Engineer: The target is a PCRF domain-containing protein: MVVTVDDIKAFEKLKLISQIAPVKERISSFERKHGCRLKAFEERLKQLPEDFERWDDFIEWKAYADSLKDLESRLKKIEDATDFRIAPG

The starting nanobody, numbered sequentially, is: QVQLVESGGGLVQPGGSLRLSCAASGFTISGYSFNWYRQVPGQGLEWVTSITSRGFTAYADSVKGRFTVSRDNPKSTVSLQMNSLKPEDTGVYYCMAFNRKDSSDKHWGQGTQVTVSS

Predicted structure:
């Protein structure tokens, strides 16, 4: 099987897109559960009594948010590299 | 007897690395989440990073990209790899274990000193 650079890039882009969708859904689920965005939730935690279930939710939610940033950054880098390329034909 | 013991602290130059360990005894860590805090003299505790019982991790902005938390449930340890250390990272580092289902089920280590000095 012969695999070109363009085939590898297309596969990597599709892989990233498939990873982003479930991450976005988990973030939306936390937003619905807590009725706010992550930044507001973090500020709310500073004002509320200690609650370890709520803290675990914050950590998991923050992990997904950081993962989404990373995935979207990696996707943008692939898209930007394609934009700079001279098409082979 | 439930106990957490931090180790791995020490003196390091800026830009150096240290690996802290939090060793647990007297309980099974698989159901516990772990927080790392640090205390700079004259200041309160600052949250550094957490790892949940299911392995999710998050970091304070000041350490993101430089620190990595991990856990080894069979060895009953949690580790904190600290790279690219800065003088601002100096402090006493504490690990704390907690069970999300029982707020009275939490345990603190004694702390380990990290000093980053030029």
């Amino acid at each position: 099987m012969v695999v070109t650079v363009d085939d590898i890039k297309a596969f990597e882009k599709l892989k990233l897109i498939s990873q982003i969708a479930p991450v976005k859904e988990r973030i939306s689920s936390f937003e619905r559960k807590h009725g706010c965005r992550l930044k507001a939730f973090e500020e709310r935690l500073k004002q509320l009594p200690e609650d370890f279930e709520r803290w675990d939710d914050f950590i998991e939610w923050k992990a997904y948010a950081d993962s989404l940033k990373d995935l979207e950054s990696r996707l943008k880098k692939i898209e930007d590299a394609t934009d700079f390329r001279i098409a082979p034909g | 007897q439930v106990q957490l013991v931090e180790s791995g602290g020490g003196l390091v130059q800026p830009g150096g690395s240290l690996r802290l360990s939090c060793a647990a005894s007297g309980f099974t860590i698989s159901g516990y989440s772990f927080n790392w805090y640090r205390q700079v003299p004259g200041q309160g505790l600052e949250w550094v990073t957490s790892i949940t019982s299911r392995g999710f991790t998050a970091y304070a902005d000041s350490v993101k990209g430089r620190f990595t938390v991990s856990r080894d449930n069979p060895k009953s340890t949690v580790s904190l790899q600290m790279n690219s250390l800065k003088p601002e990272d100096t402090g006493v580092y504490y690990c704390m274990a907690f069970n999300r289902k029982d707020s009275s089920d939490k345990h603190w280590g004694q702390g380990t000193q990290v000093t980053v000095s030029s």

Analyst: All structures and binding effects here are predictions from modelled interfaces, not measurements.

Engineer: What does F56Y/A58T do in the binder's CDR2? F56 rests on target E60, A63 and Y64, and A58 on target I59 and K62.

Analyst: Predicted affinity decreases sharply, and no reliable pose emerges. Both mutations add bulk and a hydroxyl, possibly crowding the target helix.

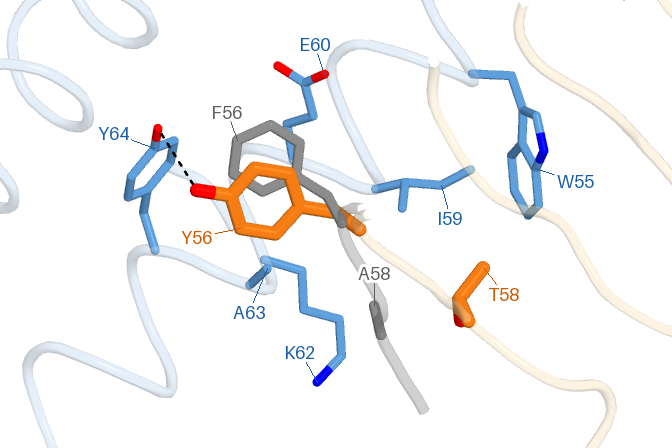
F56Y/A58T near target I59, E60, K62, A63 and Y64, with old side chains gray, new ones orange and target residues blue. In every panel, a dashed line is a polar contact in that particular model; the description keeps to bonds found in a majority of the models.

Engineer: And S53P/F98Y? Binder S53 has no steady contact, while F98 in CDR3 lies against target F52, W55 and D56.

Analyst: Predicted affinity decreases. The tyrosine keeps those neighbours and hydrogen-bonds to target D56, but binder R100 loses its salt bridge there. That exchange, or proline stiffening CDR2, could be responsible.

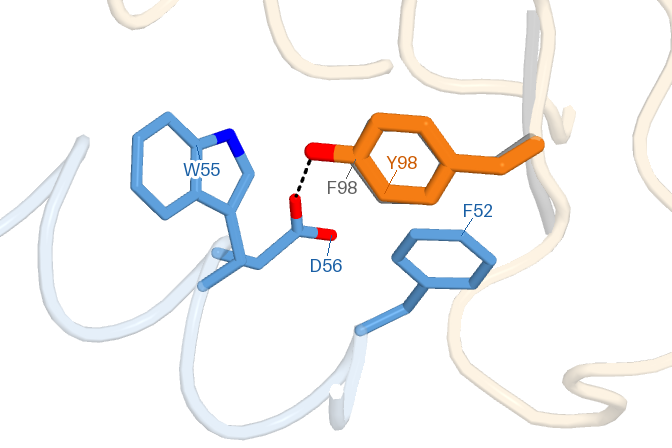
F98Y with target F52, W55 and D56.

Engineer: What about F56L/R100E? Besides replacing the CDR2 ring, it changes binder R100, which forms salt bridges with target E53, D56 and D57.

Analyst: There is a decrease in predicted affinity. The nanobody docks differently, with L56 on target M1, D7 and F11, and E100 making a backbone hydrogen bond with target K13. The original acidic patch probably repels glutamate.

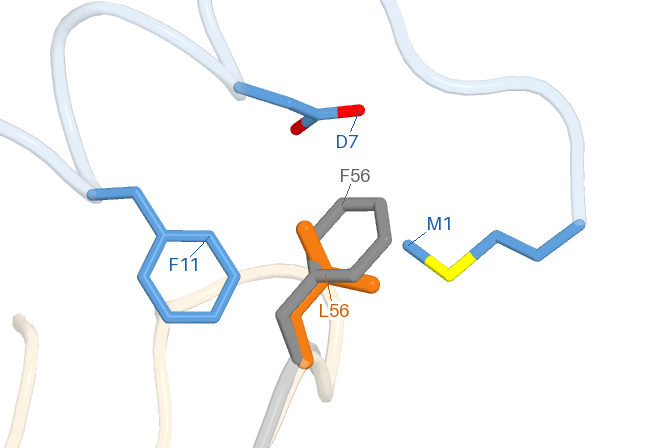
F56L with target M1, D7 and F11.

Engineer: How does A58D fare, where the binder's alanine meets target I59 and K62?

Analyst: Predicted affinity decreases steeply. Aspartate pairs with target K62, but binder N35 stops packing against target W55, and binder W47 leaves target I59. A charge beside that hydrophobic isoleucine may cost more than it earns.

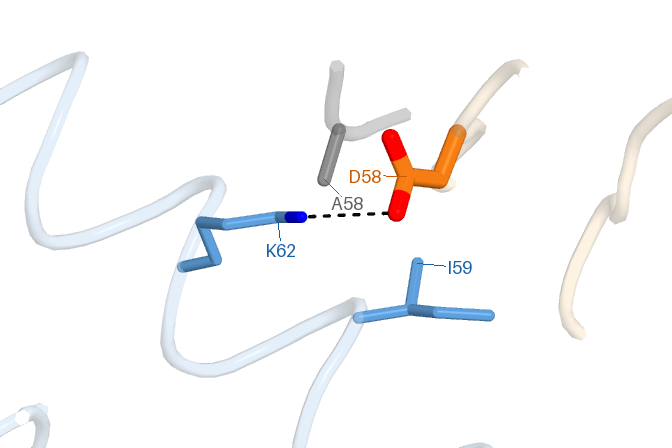
A58D with target I59 and K62.

Engineer: Take T52Y, replacing the CDR2 threonine that sits against target D56 and I59.

Analyst: The variant shows a large decrease in predicted affinity and has no dependable pose. The space probably cannot hold a ring.

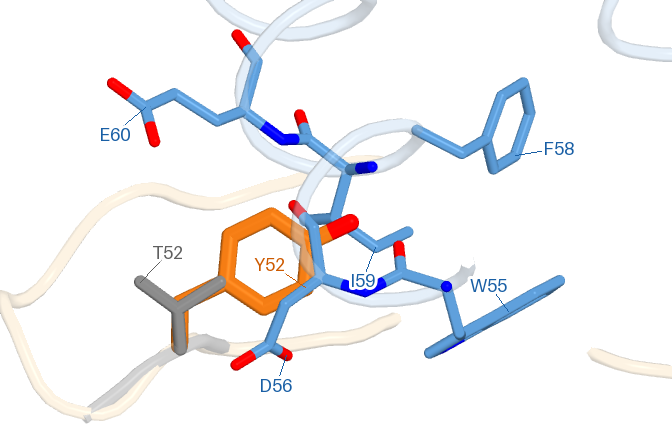
T52Y overlaid on the reference pose, near target W55, D56, F58, I59 and E60.

Engineer: What happens with N35E/F56R? Binder N35, in CDR1, touches and hydrogen-bonds to target W55, and binder F56 covers target E60, A63 and Y64.

Analyst: Predicted affinity decreases greatly, with no convincing pose. Both positions become charged, which may suit their largely nonpolar partners poorly.

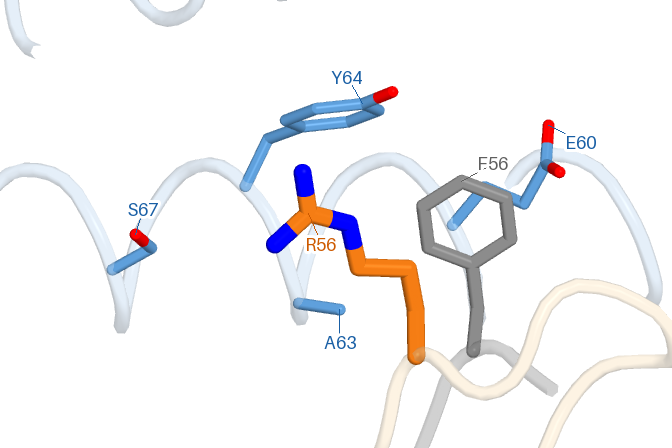
F56R near target E60, A63, Y64 and S67.

Engineer: And F56I/A58N, at the two binder positions spanning target I59 to Y64?

Analyst: The predicted affinity decrease is large. Binder I56 retains only target E60, and N58 only target I59. Binder T52 gains a hydrogen bond to target E60, apparently too little to replace the lost packing.

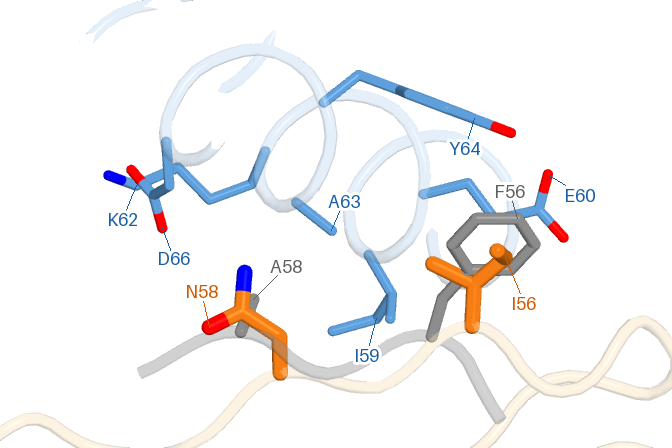
F56I/A58N near target I59, E60, K62, A63, Y64 and D66.

Engineer: What does F56L/R100I give? The binder's ring faces target A63 and Y64, and its arginine faces the acidic patch.

Analyst: A steep decrease in predicted affinity, and no trustworthy pose. Isoleucine cannot form salt bridges, though the leucine may share responsibility.

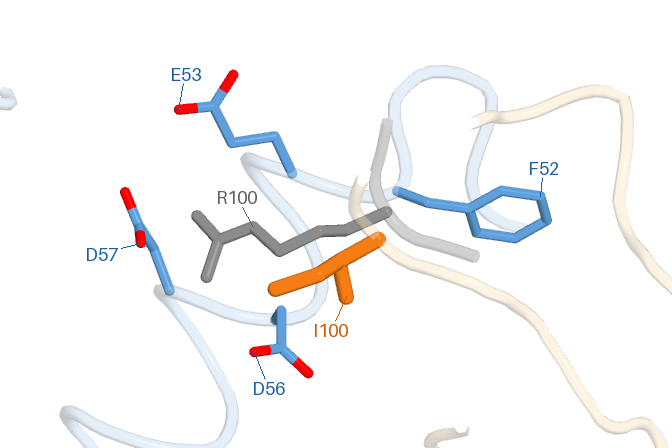
R100I near target F52, E53, D56 and D57.

Engineer: Consider F56L/T57V. Next to the binder's ring, T57 only grazes target I59 and A63.

Analyst: Predicted affinity decreases markedly, although leucine keeps the ring's three partners and valine still brushes target A63. Binder D61 gains a salt bridge to target K62, while binder S50 loses its hydrogen bond to target W55. Leucine may fit less closely than a flat ring, but it isn't isolated here.

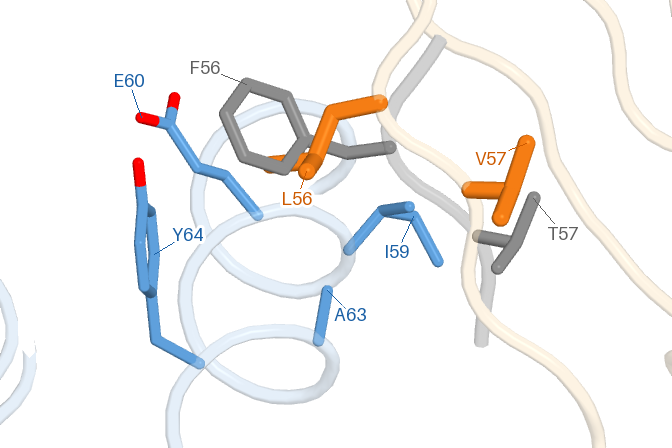
F56L/T57V with target I59, E60, A63 and Y64.

Engineer: How about F98I/R100Y, where CDR3 meets target F52, W55 and the acidic patch?

Analyst: No credible pose appears, and predicted affinity decreases sharply. Removing the ring at 98 and the charge at 100 together probably leaves the loop poorly anchored.

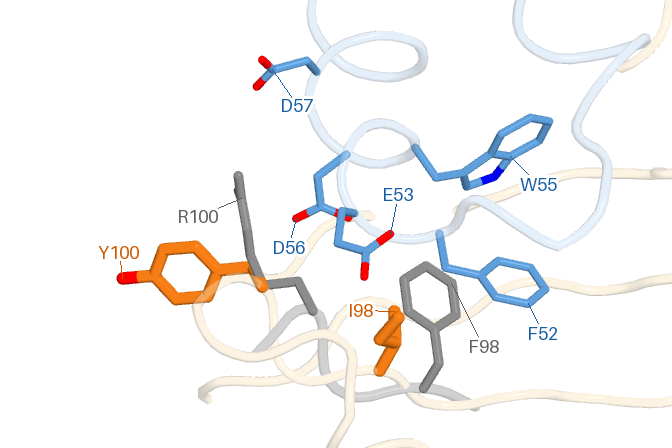
F98I/R100Y near target F52, E53, W55, D56 and D57.

Engineer: And S103H? This CDR3 serine only just reaches target F52.

Analyst: Predicted affinity decreases substantially. Histidine hydrogen-bonds to target E53, and binder T52 to target E60, but binder N35 leaves target W55 and binder W47 leaves target I59. New contacts at the edge seem to displace central ones.

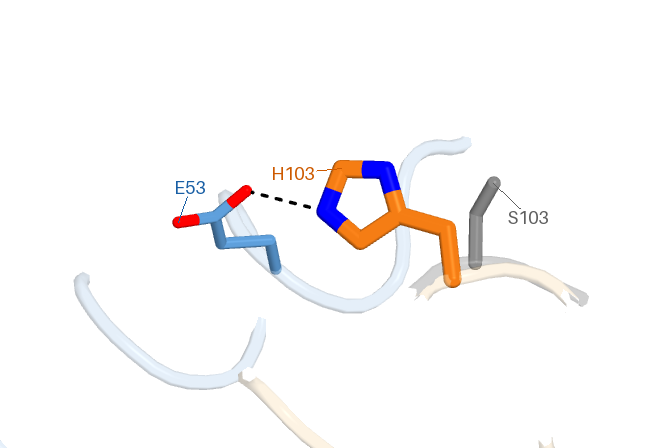
S103H with target E53.

Engineer: What does F56Y do alone, on target E60, A63 and Y64?

Analyst: Predicted affinity decreases, though less than with A58T included. The pose shifts, tyrosine loses target Y64, and those same binder N35 and W47 contacts disappear. Even one hydroxyl seems hard to accommodate.

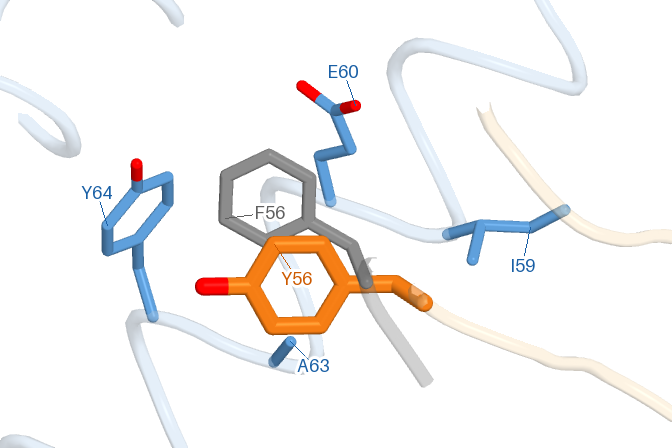
F56Y near target I59, E60, A63 and Y64.

Engineer: What about Y59H, at a CDR2 position that skims target K62?

Analyst: Predicted affinity is essentially unchanged, so the starting design remains the reference. Histidine stays just as peripheral. Binder W47 gains contact with target F58, and binder D61 pairs with target K62, without evident benefit.

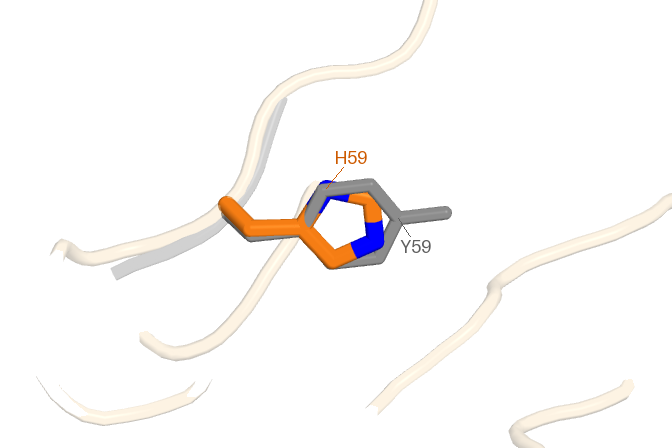
Y59H, with no target residue close enough to draw.

Engineer: And M96L, where the binder's CDR3 methionine leans on target F52?

Analyst: This variant decreases predicted affinity. Leucine still reaches target F52, but the pose moves, and binder N35 and W47 again lose target W55 and I59, respectively. Flexible, unbranched methionine probably fits better.

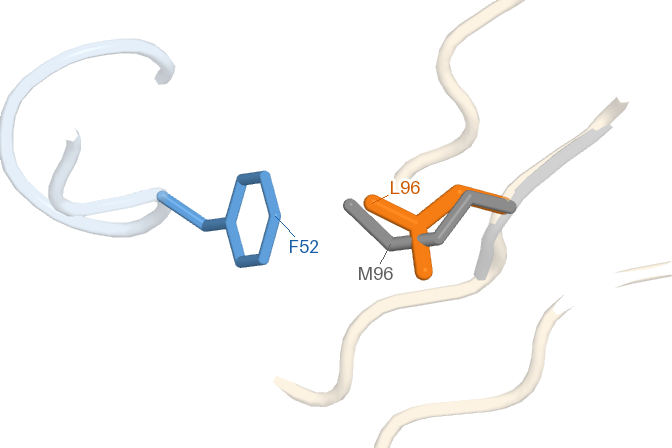
M96L with target F52.

Engineer: How does F98L fare, replacing the binder's ring against target F52, W55 and D56?

Analyst: Predicted affinity decreases heavily. Leucine keeps only target W55. Binder M96 also loses target F52, and binder R100 its salt bridge to target D57. A flat ring may help position both neighbours.

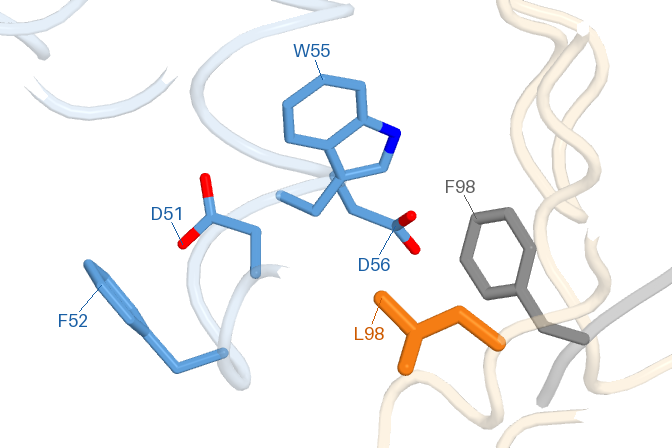
F98L near target D51, F52, W55 and D56.

Engineer: Take T57V/Y59T. Binder T57 lightly touches target I59 and A63, and binder Y59 brushes target K62.

Analyst: Predicted affinity increases, making this the reference. Both positions remain marginal. Binder W47 gains target F58 and binder D61 pairs with target K62, while binder S50 loses its hydrogen bond to target W55. Those gains also came with Y59H, so the contacts don't explain the result, and neither mutation can be credited alone.

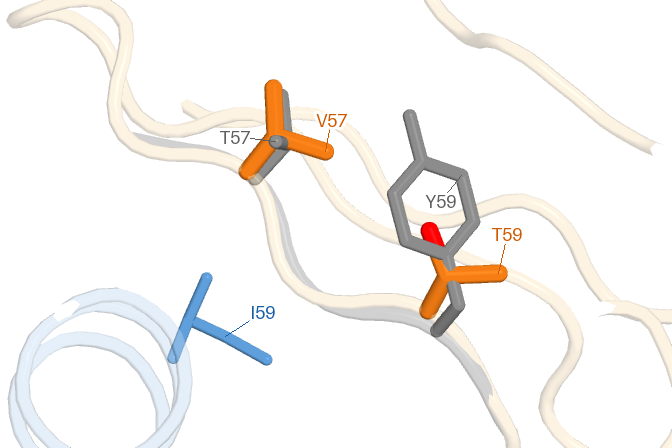
T57V/Y59T with target I59.

Engineer: On that background, what does F98H do to the binder's ring beside target F52, W55 and D56?

Analyst: It increases predicted affinity and is carried forward in the reference. Histidine packs against target F52 and hydrogen-bonds to target D56, although packing on target W55 lessens and binder R54 loses its salt bridge to target E60. Tyrosine also bonded to that aspartate, in a variant that did worse, so histidine's compactness may matter too.

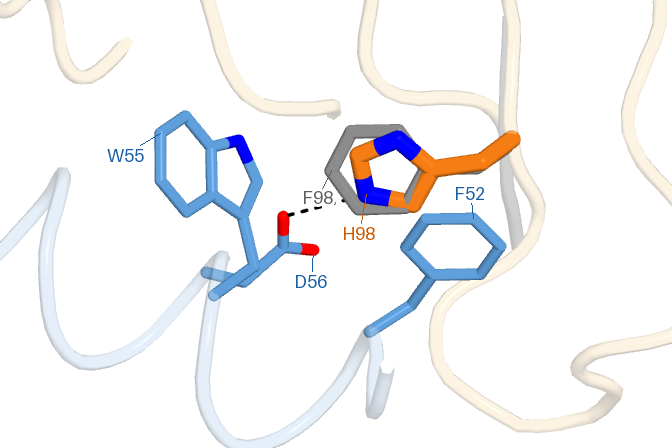
F98H with target F52, W55 and D56.

Engineer: And N99I, where the binder's CDR3 asparagine hardly reaches target F52?

Analyst: Predicted affinity decreases against the reference. Isoleucine makes just as little contact, but binder R100 loses its salt bridge to target E53 and nears the like-charged target K33. Binder T52 also leaves target D56. The branched side chain may reshape the loop.

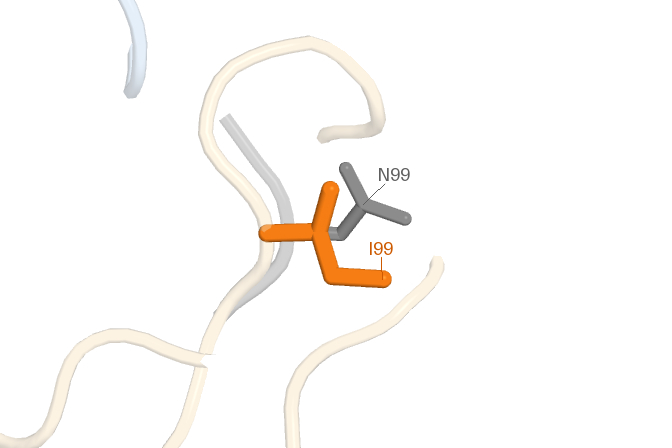
N99I, with no target residue close enough to draw.

Engineer: Which design comes out best overall?

Analyst: T57V/Y59T/F98H, which has a confidently modelled interface and higher predicted affinity than the start: QVQLVESGGGLVQPGGSLRLSCAASGFTISGYSFNWYRQVPGQGLEWVTSITSRGFVATADSVKGRFTVSRDNPKSTVSLQMNSLKPEDTGVYYCMAHNRKDSSDKHWGQGTQVTVSS

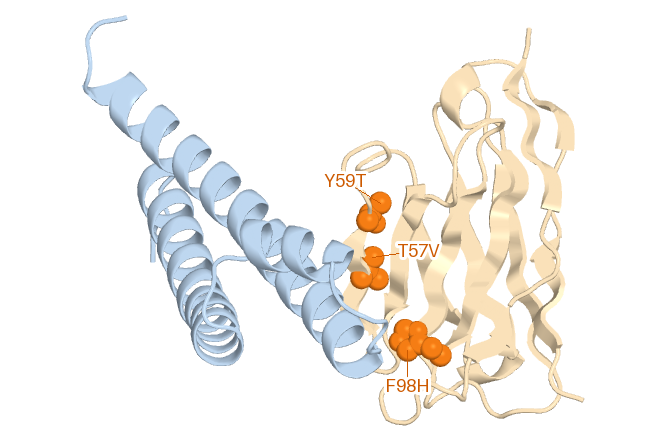
The final complex, with the target pale blue, the binder pale orange and the mutated side chains as orange spheres.

Engineer: So what does this target want from a binder?

Analyst: The predictions favor close packing on target F52, W55 and I59, with positive charge facing the nearby acids. On the binder, that means a compact, hydrogen-bonding ring at 98, flexible M96 against target F52, and N35 and W47 against target W55. Binder R100 pairs with target E53 and D57, and binder K106 with target E50. In CDR2, they favor phenylalanine at 56 over target A63 and Y64, small residues at 52 and 58, and V57 together with T59.

They disfavor added bulk at binder 52, 58 or 103, aliphatic replacements for the rings at 56 and 98, branching at 96 or 99, and variants lacking the charge at 100. A new hydrogen bond or salt bridge generally brings no predicted gain when it loosens the hold on target W55 and I59.